The starting design is a 126-residue nanobody (VHH) modelled against an SDR family oxidoreductase from Rhodobacterales. All structures and changes in binding described here come from computation, not experiment.

Target sequence: MKCENGRCGFAARRLARRPARPDRSRRAARPGPDPCPGAAGNSLCGAEHGMCRGAGDARLINAILDVASRHGRLDVVHSHAGVQVAGRLDQIDVKQLDLSWRLNVRAPFLAAQAAMRVMAPAGQGSIIVTASNSGVQHDRQMIAYCTTKHAVIAMVRQIAVDFAGAGIRCNALCPGFIDTPFNAGFEHQMGGRRELERYIKQNIPMGRWDRPDEIAEAIVYLASDKSSFMTGHALVIDGAKSL

Starting design: QVQLVESGGGPVEAGGSLRLSCAASGRISDNTALAWFRQAPGKEREFLSVLHWGSGSTSIADSVKGRFTMSRDPAKITVYLQMNGLKPEDTAVYYCAANPGGYFMGLDNPEIYDDWGQGTQVTVSS

Predicted starting complex, target first:
């Protein structure tokens, strides 16, 4: 499954062998079910994408198991799917709520469940779920998004405590405001690009957007042995926006 | 409640070009997202591109980046999909879809789009 910039995806990855230190060349390549990049829910590890279409749970589960079968192992799964719909309690309809739960919470649950069938017997694995800084703070008029991103972080923490003894790590990635074409609604609401840039400078202490390559580096870190003692963590990368 | 009418499909030889049009009517606002999808026989709908109506900003799926581009004509309330370097694998029914806005992520998911056109067939011969 692939997603890119507002699209859904999952990826599963084989590591043929782990060096004493992680090598960036292991992030590479190709999908089949490799999750990926940015806040947008797609997957190359460093920028990979999967695709979610409400295609049913069997397709997601089978994609993960197919990678394990073809490669004889499964070392990393990165769940990057999601939707973000704006609205207050009195503005979000049930279709929007249900879709938010299905894509932001249920899909990562099913991906993690399928991955665990392979990782736990092998005694190793890293599960990465893209959440958001909206999972550790609240944003006005984002009830469906913030609720689901908090829920998925709770899920990550539960998987971590339950499977740490099996050698499995599970961490959430929490990006902030990433510059994509689909921020154009913000741009219009702010009165143009200049006003949006002023908002960013005023509201993000580091004074700028996240870059997709910064998010990709964090995914590589969480996938690699360099984070070997990190599990159950919500890794926030938002330029201190949520503080 | 946006009505969408696609046109411009048809047969084309491999390597050729087509421009699809989607004329929109009804309630269009600055926050409206207009998207192109396609569906090949026996496959699910595939996201191709999306345009934010107010700004004209676009995003293109990786699978067609470099070959397909999306644009708009505000006077005609119409969006276009320019398709170059067409391959037999591009054979599909092409759909235009609209969402009234409010989504910042998940725009490649067909389930967020409330209004759909009837589709236009593109057939690429080898």
């Amino acid at each position: 499954m692939k997603c890119e910039n507002g699209r859904c995806g999952f990826a599963a990855r084989r590591l043929a062998r782990r060096p004493a230190r992680p090598d960036r060349s292991r992030r590479a390549a190709r999908p089949g079910p490799d999750p990926c990049p940015g806040a947008a829910g797609n997957s190359l590890c460093g920028a990979e994408h999967g695709m979610c279409r409400g295609a049913g749970d069997a397709r997601l589960i089978n994609a993960i198991l197919d990678v394990a079968s073809r490669h004889g192992r499964l070392d990393v799964v990165h769940s990057h799917a999601g939707v973000q719909v704006a609205g207050r309690l009195d503005q979000i309809d049930v279709k929007q709520l249900d879709l938010s739960w299905r894509l932001n919470v249920r899909a990562p649950f099913l991906a993690a469940q399928a991955a665990m069938r392979v990782m736990a017997p092998a005694g190793q694995g890293s599960i990465i779920v893209t959440a958001s800084n909206s999972g550790v703070q609240h944003d006005r008029q984002m009830i469906a998004y913030c609720t689901t991103k908090h829920a998925v972080i709770a899920m990550v923490r539960q998987i971590a405590v339950d499977f740490a003894g099996a050698g499995i790590r599970c961490n959430a990635l929490c990006p902030g405001f990433i510059d994509t074409p689909f921020n154009a609604g913000f741009e219009h609401q702010m009165g143009g690009r200049r006003e949006l840039e002023r908002y960013i400078k005023q509201n993000i202490p580091m004074g700028r957007w996240d870059r997709p390559d910064e998010i990709a580096e964090a995914i590589v870190y969480l996938a690699s042995d360099k984070s070997s003692f990190m599990t159950g963590h919500a890794l926030v990368i938002d330029g201190a926006k949520s503080l | 409640q946006v009505q969408l009418v696609e046109s411009g499909g048809g047969p084309v030889e491999a390597g050729g070009s087509l421009r699809l049009s989607c004329a929109a009517s009804g309630r269009i606002s600055d926050n409206t997202a207009l998207a192109w999808f396609r569906q090949a026989p026996g496959k699910e709908r595939e996201f191709l591109s999306v345009l934010h109506w107010g700004s004209g900003s676009t995003s293109i799926a990786d699978s067609v980046k470099g070959r397909f581009t999306m644009s708009r004509d505000p006077a005609k309330i119409t969006v276009y999909l320019q398709m170059n370097g067409l391959k037999p694998e591009d054979t599909a029914v092409y759909y235009c879809a609209a969402n009234p806005g409010g989504y910042f992520m998940g725009l490649d998911n067909p389930e967020i789009y409330d209004d759909w056109g009837q589709g236009t067939q593109v057939t690429v011969s080898s």

Residues are numbered sequentially along each chain, not by an antibody scheme. In CDR3, Phe104 and Met105 form backbone hydrogen bonds with target Gln84, and Gly102 forms one with target Ala86. CDR2 lies against target Phe182, Ala184 and His188. The binder's Glu44, Asp108 and Glu111 make salt bridges with target Arg59, Arg7 and Arg102, respectively.

## Design 1: positions 103, 112 and 114

Tyr103Val/Ile112Phe/Asp114Trp is a large predicted loss for binding. Beforehand, Tyr103 covers target Val83 and Val85, Ile112 grazes target Leu99, and Asp114 has no stable partner. The variant cannot be placed reliably, so its contacts are unknown. Losing the tyrosine ring may contribute, but no replacement is isolated. The starting sequence remains the working design.

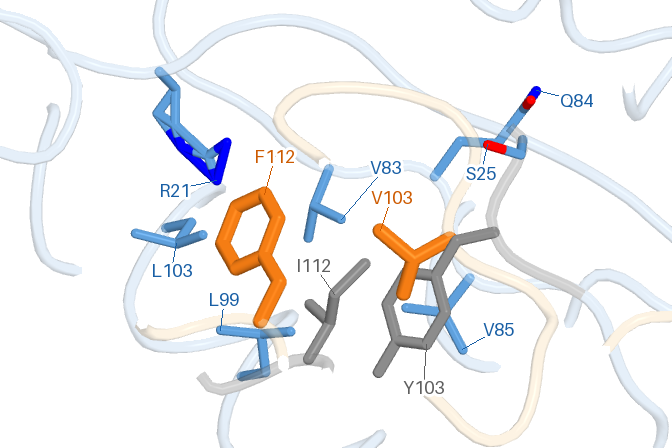
Tyr103Val and Ile112Phe near target Val83, Val85 and Leu99, with old side chains gray, new ones orange and target residues blue. Each close-up shows one of several predicted models, with close polar atoms joined by dashes; the text counts only contacts that most of the models share.

## Design 2: position 109

After Asn109Trp, the binder is predicted to bind tighter. In CDR3, the asparagine only brushes target Leu99 and Leu103. With some repositioning of the binder, tryptophan rests against target Arg53, Gly54, Val83 and Leu103. Its broad ring probably covers nonpolar surface that a small amide cannot. Trp109 joins the working design.

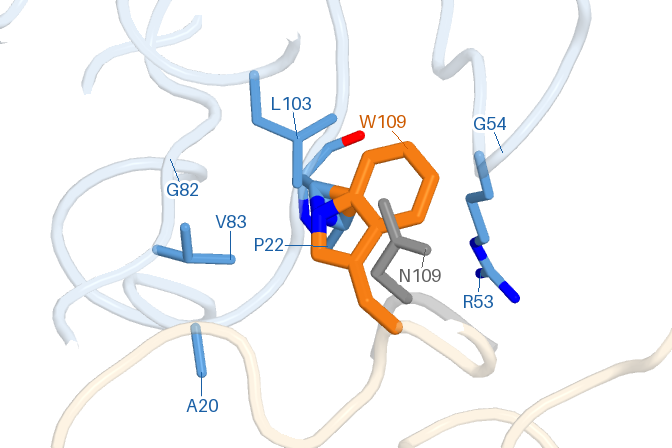
Asn109Trp with target Arg53, Gly54, Val83 and Leu103.

## Design 3: position 52

According to the model, His52Phe likely enhances binding. This CDR2 ring keeps its contacts with target Gly185 and His188 and adds Ala184, which may suit a less polar partner. The binder also moves: Asn31 and Ser55 gain hydrogen bonds to target His188 and Ser59 to the target Ala184 backbone, while Met105 leaves target Gly82 and Val83. Phe52 is carried forward.

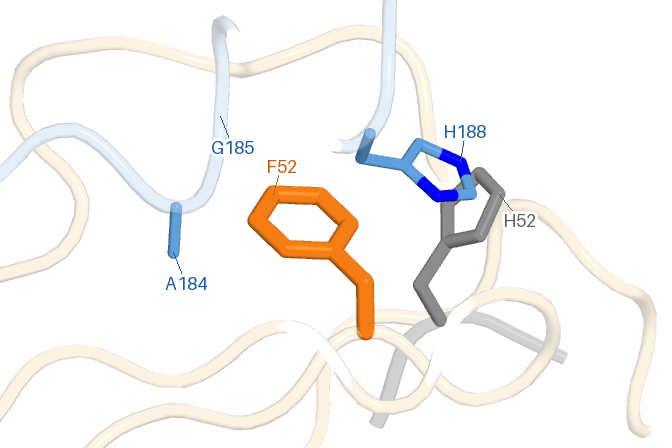
His52Phe with target Ala184, Gly185 and His188.

## Design 4: position 31

With Asn31Tyr, the complex is expected to form less readily. In CDR1, asparagine hydrogen-bonds to target His188, whereas tyrosine only skims His188 and Gln189 in a shifted complex. The longer side chain apparently cannot place its polar group for that bond. Asn31 stays.

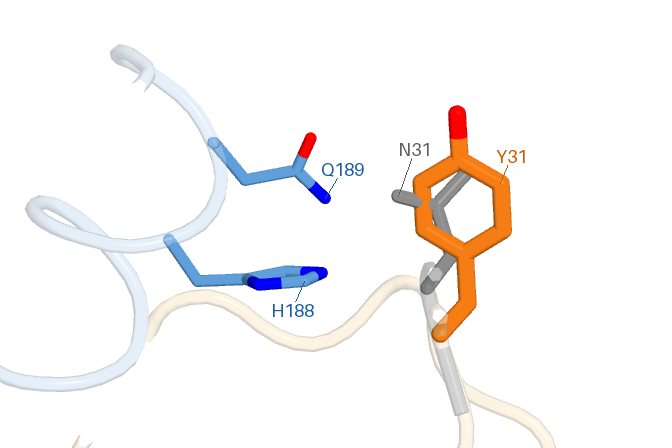
Asn31Tyr beside target His188 and Gln189.

## Design 5: position 104

Phe104Val yields a binder predicted to grip the target more firmly than the working design. Both CDR3 residues bond to the target Gln84 backbone and touch Gly185, Phe186 and Gln189. Valine gives up target Ala86 and Met142 but lies against Gln84 as the binder resettles. A compact side chain may seat the loop better. Val104 is kept.

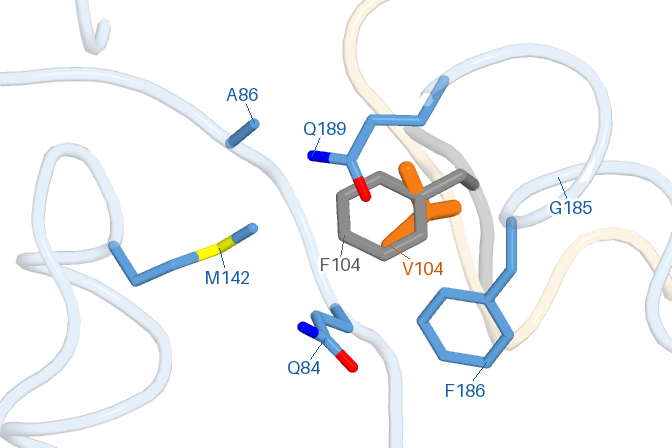
Phe104Val among target Gln84, Met142, Phe186 and Gln189.

## Design 6: position 105

Against the working design, Met105Gln is predicted to be about equivalent. The binder moves, and the side chain trades target Tyr145 for Phe186 while keeping its contact and backbone bond with Gln84. The exchange seems to balance out, and Met105 remains.

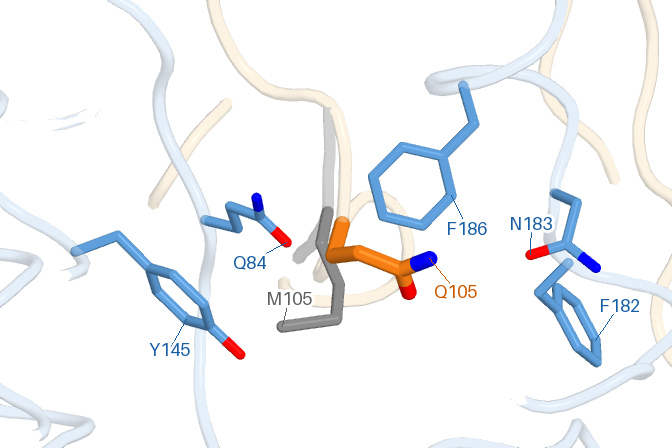
Met105Gln with target Gln84, Tyr145 and Phe186.

## Design 7: positions 59, 105 and 106

Ser59Tyr/Met105Ser/Gly106Leu is a large loss for predicted binding. Tyr59 touches target Phe182 and Ala184 but lacks serine's hydrogen bond to the latter. Ser105 bonds to the target Gln84 backbone without reaching Tyr145, and Leu106 meets target Arg7 and Val83, where glycine made little contact.

In the altered complex, Gly101 gains a bond to target Gln96, but Phe47, Ser55 and Ser57 lose contacts with target Phe182, His188 and Ala184. Added bulk may displace the binder, although the three effects cannot be separated. None is retained.

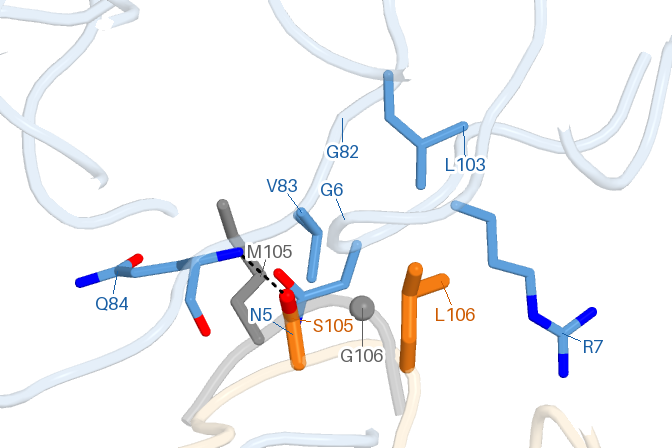
Met105Ser and Gly106Leu near target Arg7, Val83 and Gln84.

## Design 8: positions 31, 104 and 109

After Asn31Arg/Val104Ile/Trp109Asn, the modelled binder likely binds more loosely. Arg31 loses the hydrogen bond to target His188, and Asn109 only grazes target Leu103 where tryptophan covered it and Val83. Ile104 keeps valine's contacts and adds target Met142. Designs 2 and 4 suggest that positions 109 and 31 bear the cost. The working design is unchanged.

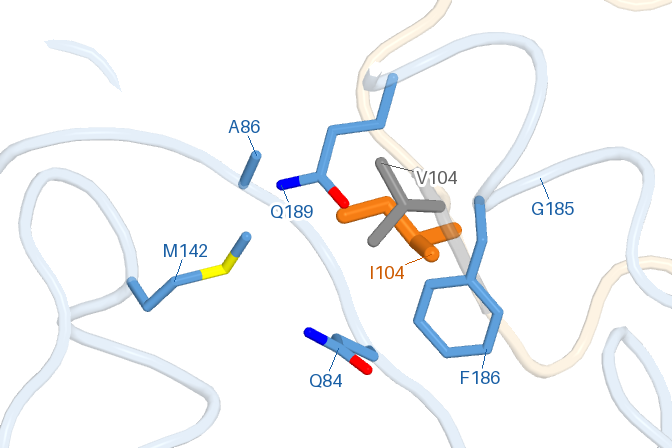
Val104Ile with target Gln84, Met142 and Phe186.

## Design 9: positions 59, 107 and 108

The model indicates that Ser59Lys/Leu107Gln/Asp108Trp likely diminishes binding. Lys59 gains a salt bridge with target Glu187, but loses the backbone bond to Ala184 and approaches the like-charged Arg193. Gln107, like leucine, scarcely reaches target Gly185. As the binder shifts, Trp108 meets target Phe182 instead of Arg7. Lysine may be poorly suited here, but it is not tested alone. All three are dropped.

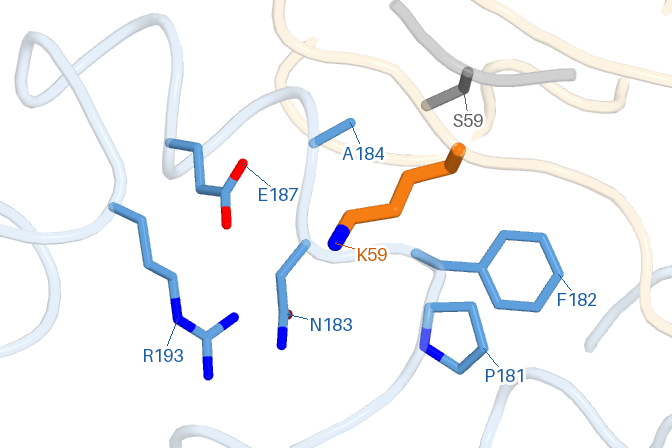
Ser59Lys near target Ala184, Glu187 and Arg193.

## Design 10: positions 59, 105 and 108

With Ser59Asp/Met105Gln/Asp108Trp, the complex is predicted to form more readily. Asp59 hydrogen-bonds to the backbone of both target Asn183 and Ala184, where serine bonded only to Ala184. Gln105 keeps its link to target Gln84 and adds one to the Phe182 backbone. Trp108 lies against target Arg7, as aspartate did. The binder moves, and Phe47 leaves target Phe182.

Backbone amides are good partners for a carboxylate, making Asp59 a plausible contributor, though the gain belongs to the set. All three enter the working design.

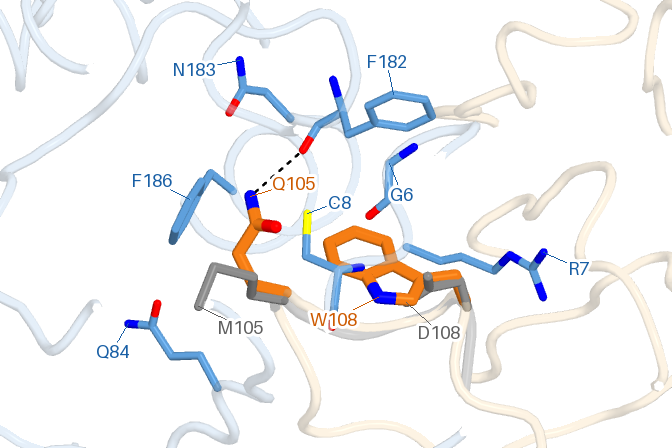
Met105Gln and Asp108Trp with target Arg7, Gln84, Phe182 and Phe186.

## Design 11: position 58

Thr58Glu yields a binder expected to grip about as firmly as the working design. Either CDR2 side chain has only marginal contact with target Ala184, which probably explains the tolerance. Bonds from Asp30 to target His188 and from Gln105 to target Phe182 disappear without evident cost. Thr58 stays.

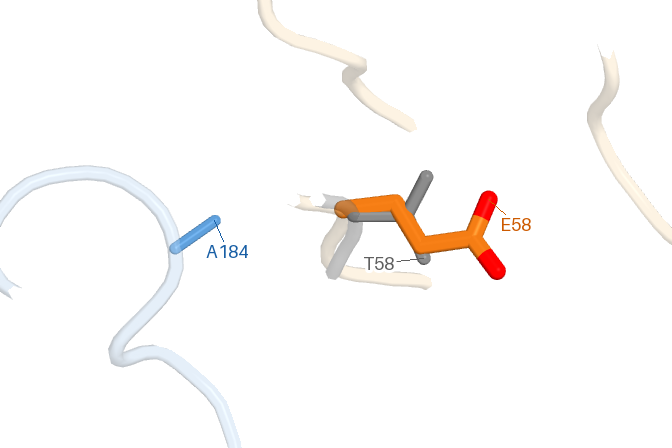
Thr58Glu beside target Ala184.

## Design 12: position 59

Compared with the working design, Asp59Leu is predicted to bind worse. Leucine still touches target Phe182 but cannot make aspartate's hydrogen bonds to Asn183 and Ala184. Gln105 also loses its bond to target Phe182, and Trp108 leaves target Arg7. The two residues are similar in shape, so the polar bonds probably matter. Asp59 is retained.

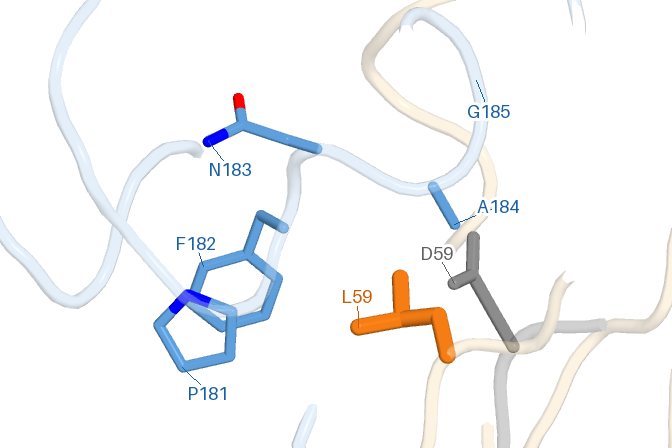
Asp59Leu with target Phe182, Asn183 and Ala184.

## Design 13: position 55

Ser55His is roughly neutral for predicted binding. In CDR2, serine touches and hydrogen-bonds to target His188, while histidine lies against target Gly191 instead. Asp30 also loses its bond to target His188. The new contact may compensate, or these bonds may contribute little. Ser55 remains.

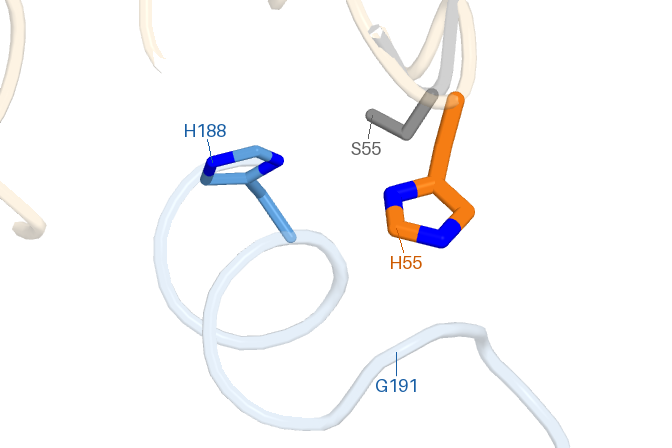
Ser55His near target His188 and Gly191.

## Design 14: positions 99, 112 and 114

After Asn99Asp/Ile112Val/Asp114Trp, the binder is predicted to bind tighter. Binder position 99 has no stable target contact either way, and Val112 touches target Leu99 more lightly than isoleucine did. Trp114 exchanges a salt bridge with target Lys95 for close contact with Asp93 and Lys95. A ring along the lysine's aliphatic stem may outweigh an exposed ion pair, but Trp114 is not isolated and also appears in design 1. All three are carried forward.

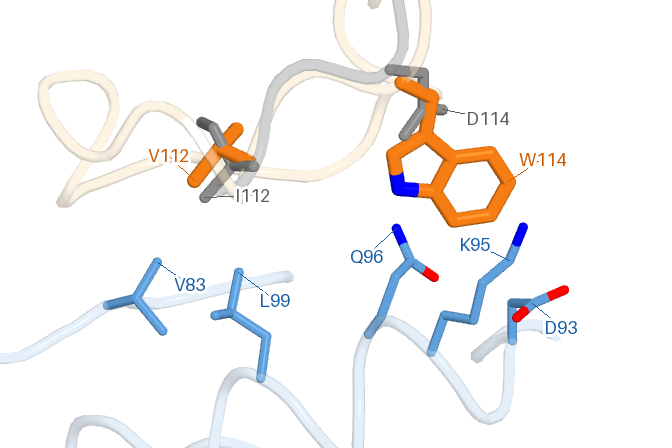
Asp114Trp and Ile112Val with target Asp93, Lys95 and Leu99.

## Design 15: position 110

In the model, Pro110Asn likely has little effect on binding. Proline rests against target Arg53, which asparagine only brushes. Neighbouring Glu111 gains a salt bridge with target Arg102, possibly offsetting that loss. Pro110 stays.

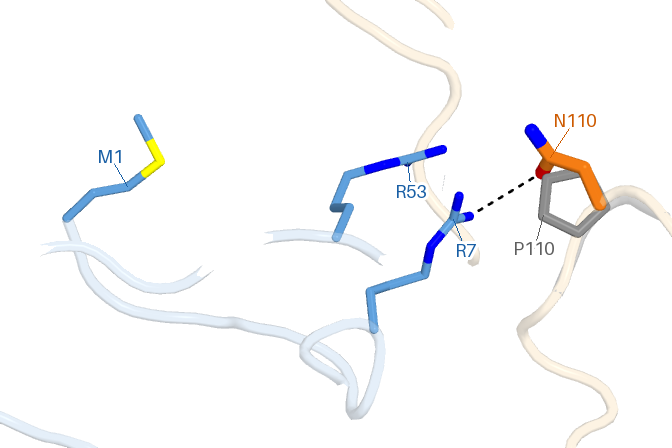
Pro110Asn near target Arg7 and Arg53.

## The final design and the target's preferences

Design 14 is the best overall, with a confidently modelled interface and far better predicted binding than the start. It carries His52Phe/Ser59Asp/Asn99Asp/Phe104Val/Met105Gln/Asp108Trp/Asn109Trp/Ile112Val/Asp114Trp.

Final design: QVQLVESGGGPVEAGGSLRLSCAASGRISDNTALAWFRQAPGKEREFLSVLFWGSGSTDIADSVKGRFTMSRDPAKITVYLQMNGLKPEDTAVYYCAADPGGYVQGLWWPEVYWDWGQGTQVTVSS

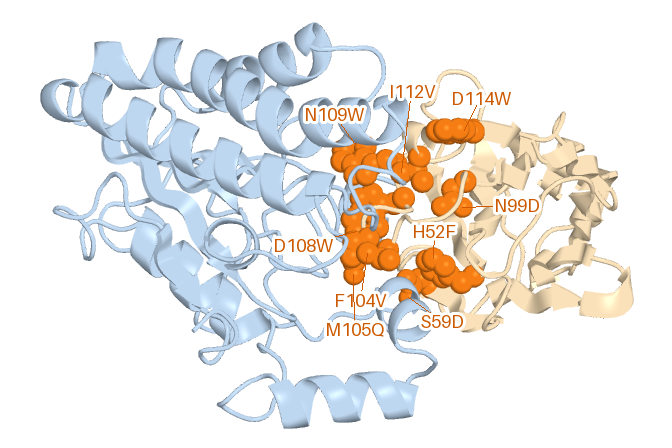
The final complex, with the target pale blue, the binder pale orange and side chains that differ from the start as orange spheres.

The predictions favor a CDR3 held by backbone bonds to target Gln84 and Ala86, with compact valine at binder position 104 and tryptophan at 109 against target Arg53 and Leu103. Along target Phe182 to His188, they favor phenylalanine at binder position 52 and short hydrogen-bonding side chains, aspartate at 59 and asparagine at 31. Gln105, Trp108 and Trp114 help only in combinations, so their individual value is uncertain, while binder positions 55, 58 and 110 tolerate the replacements tried.

The predictions disfavor long side chains at binder position 31, a small amide at 109, and residues at 59 that give up the bonds to the target backbone. More tentatively, they argue against shrinking Tyr103 or enlarging Gly106.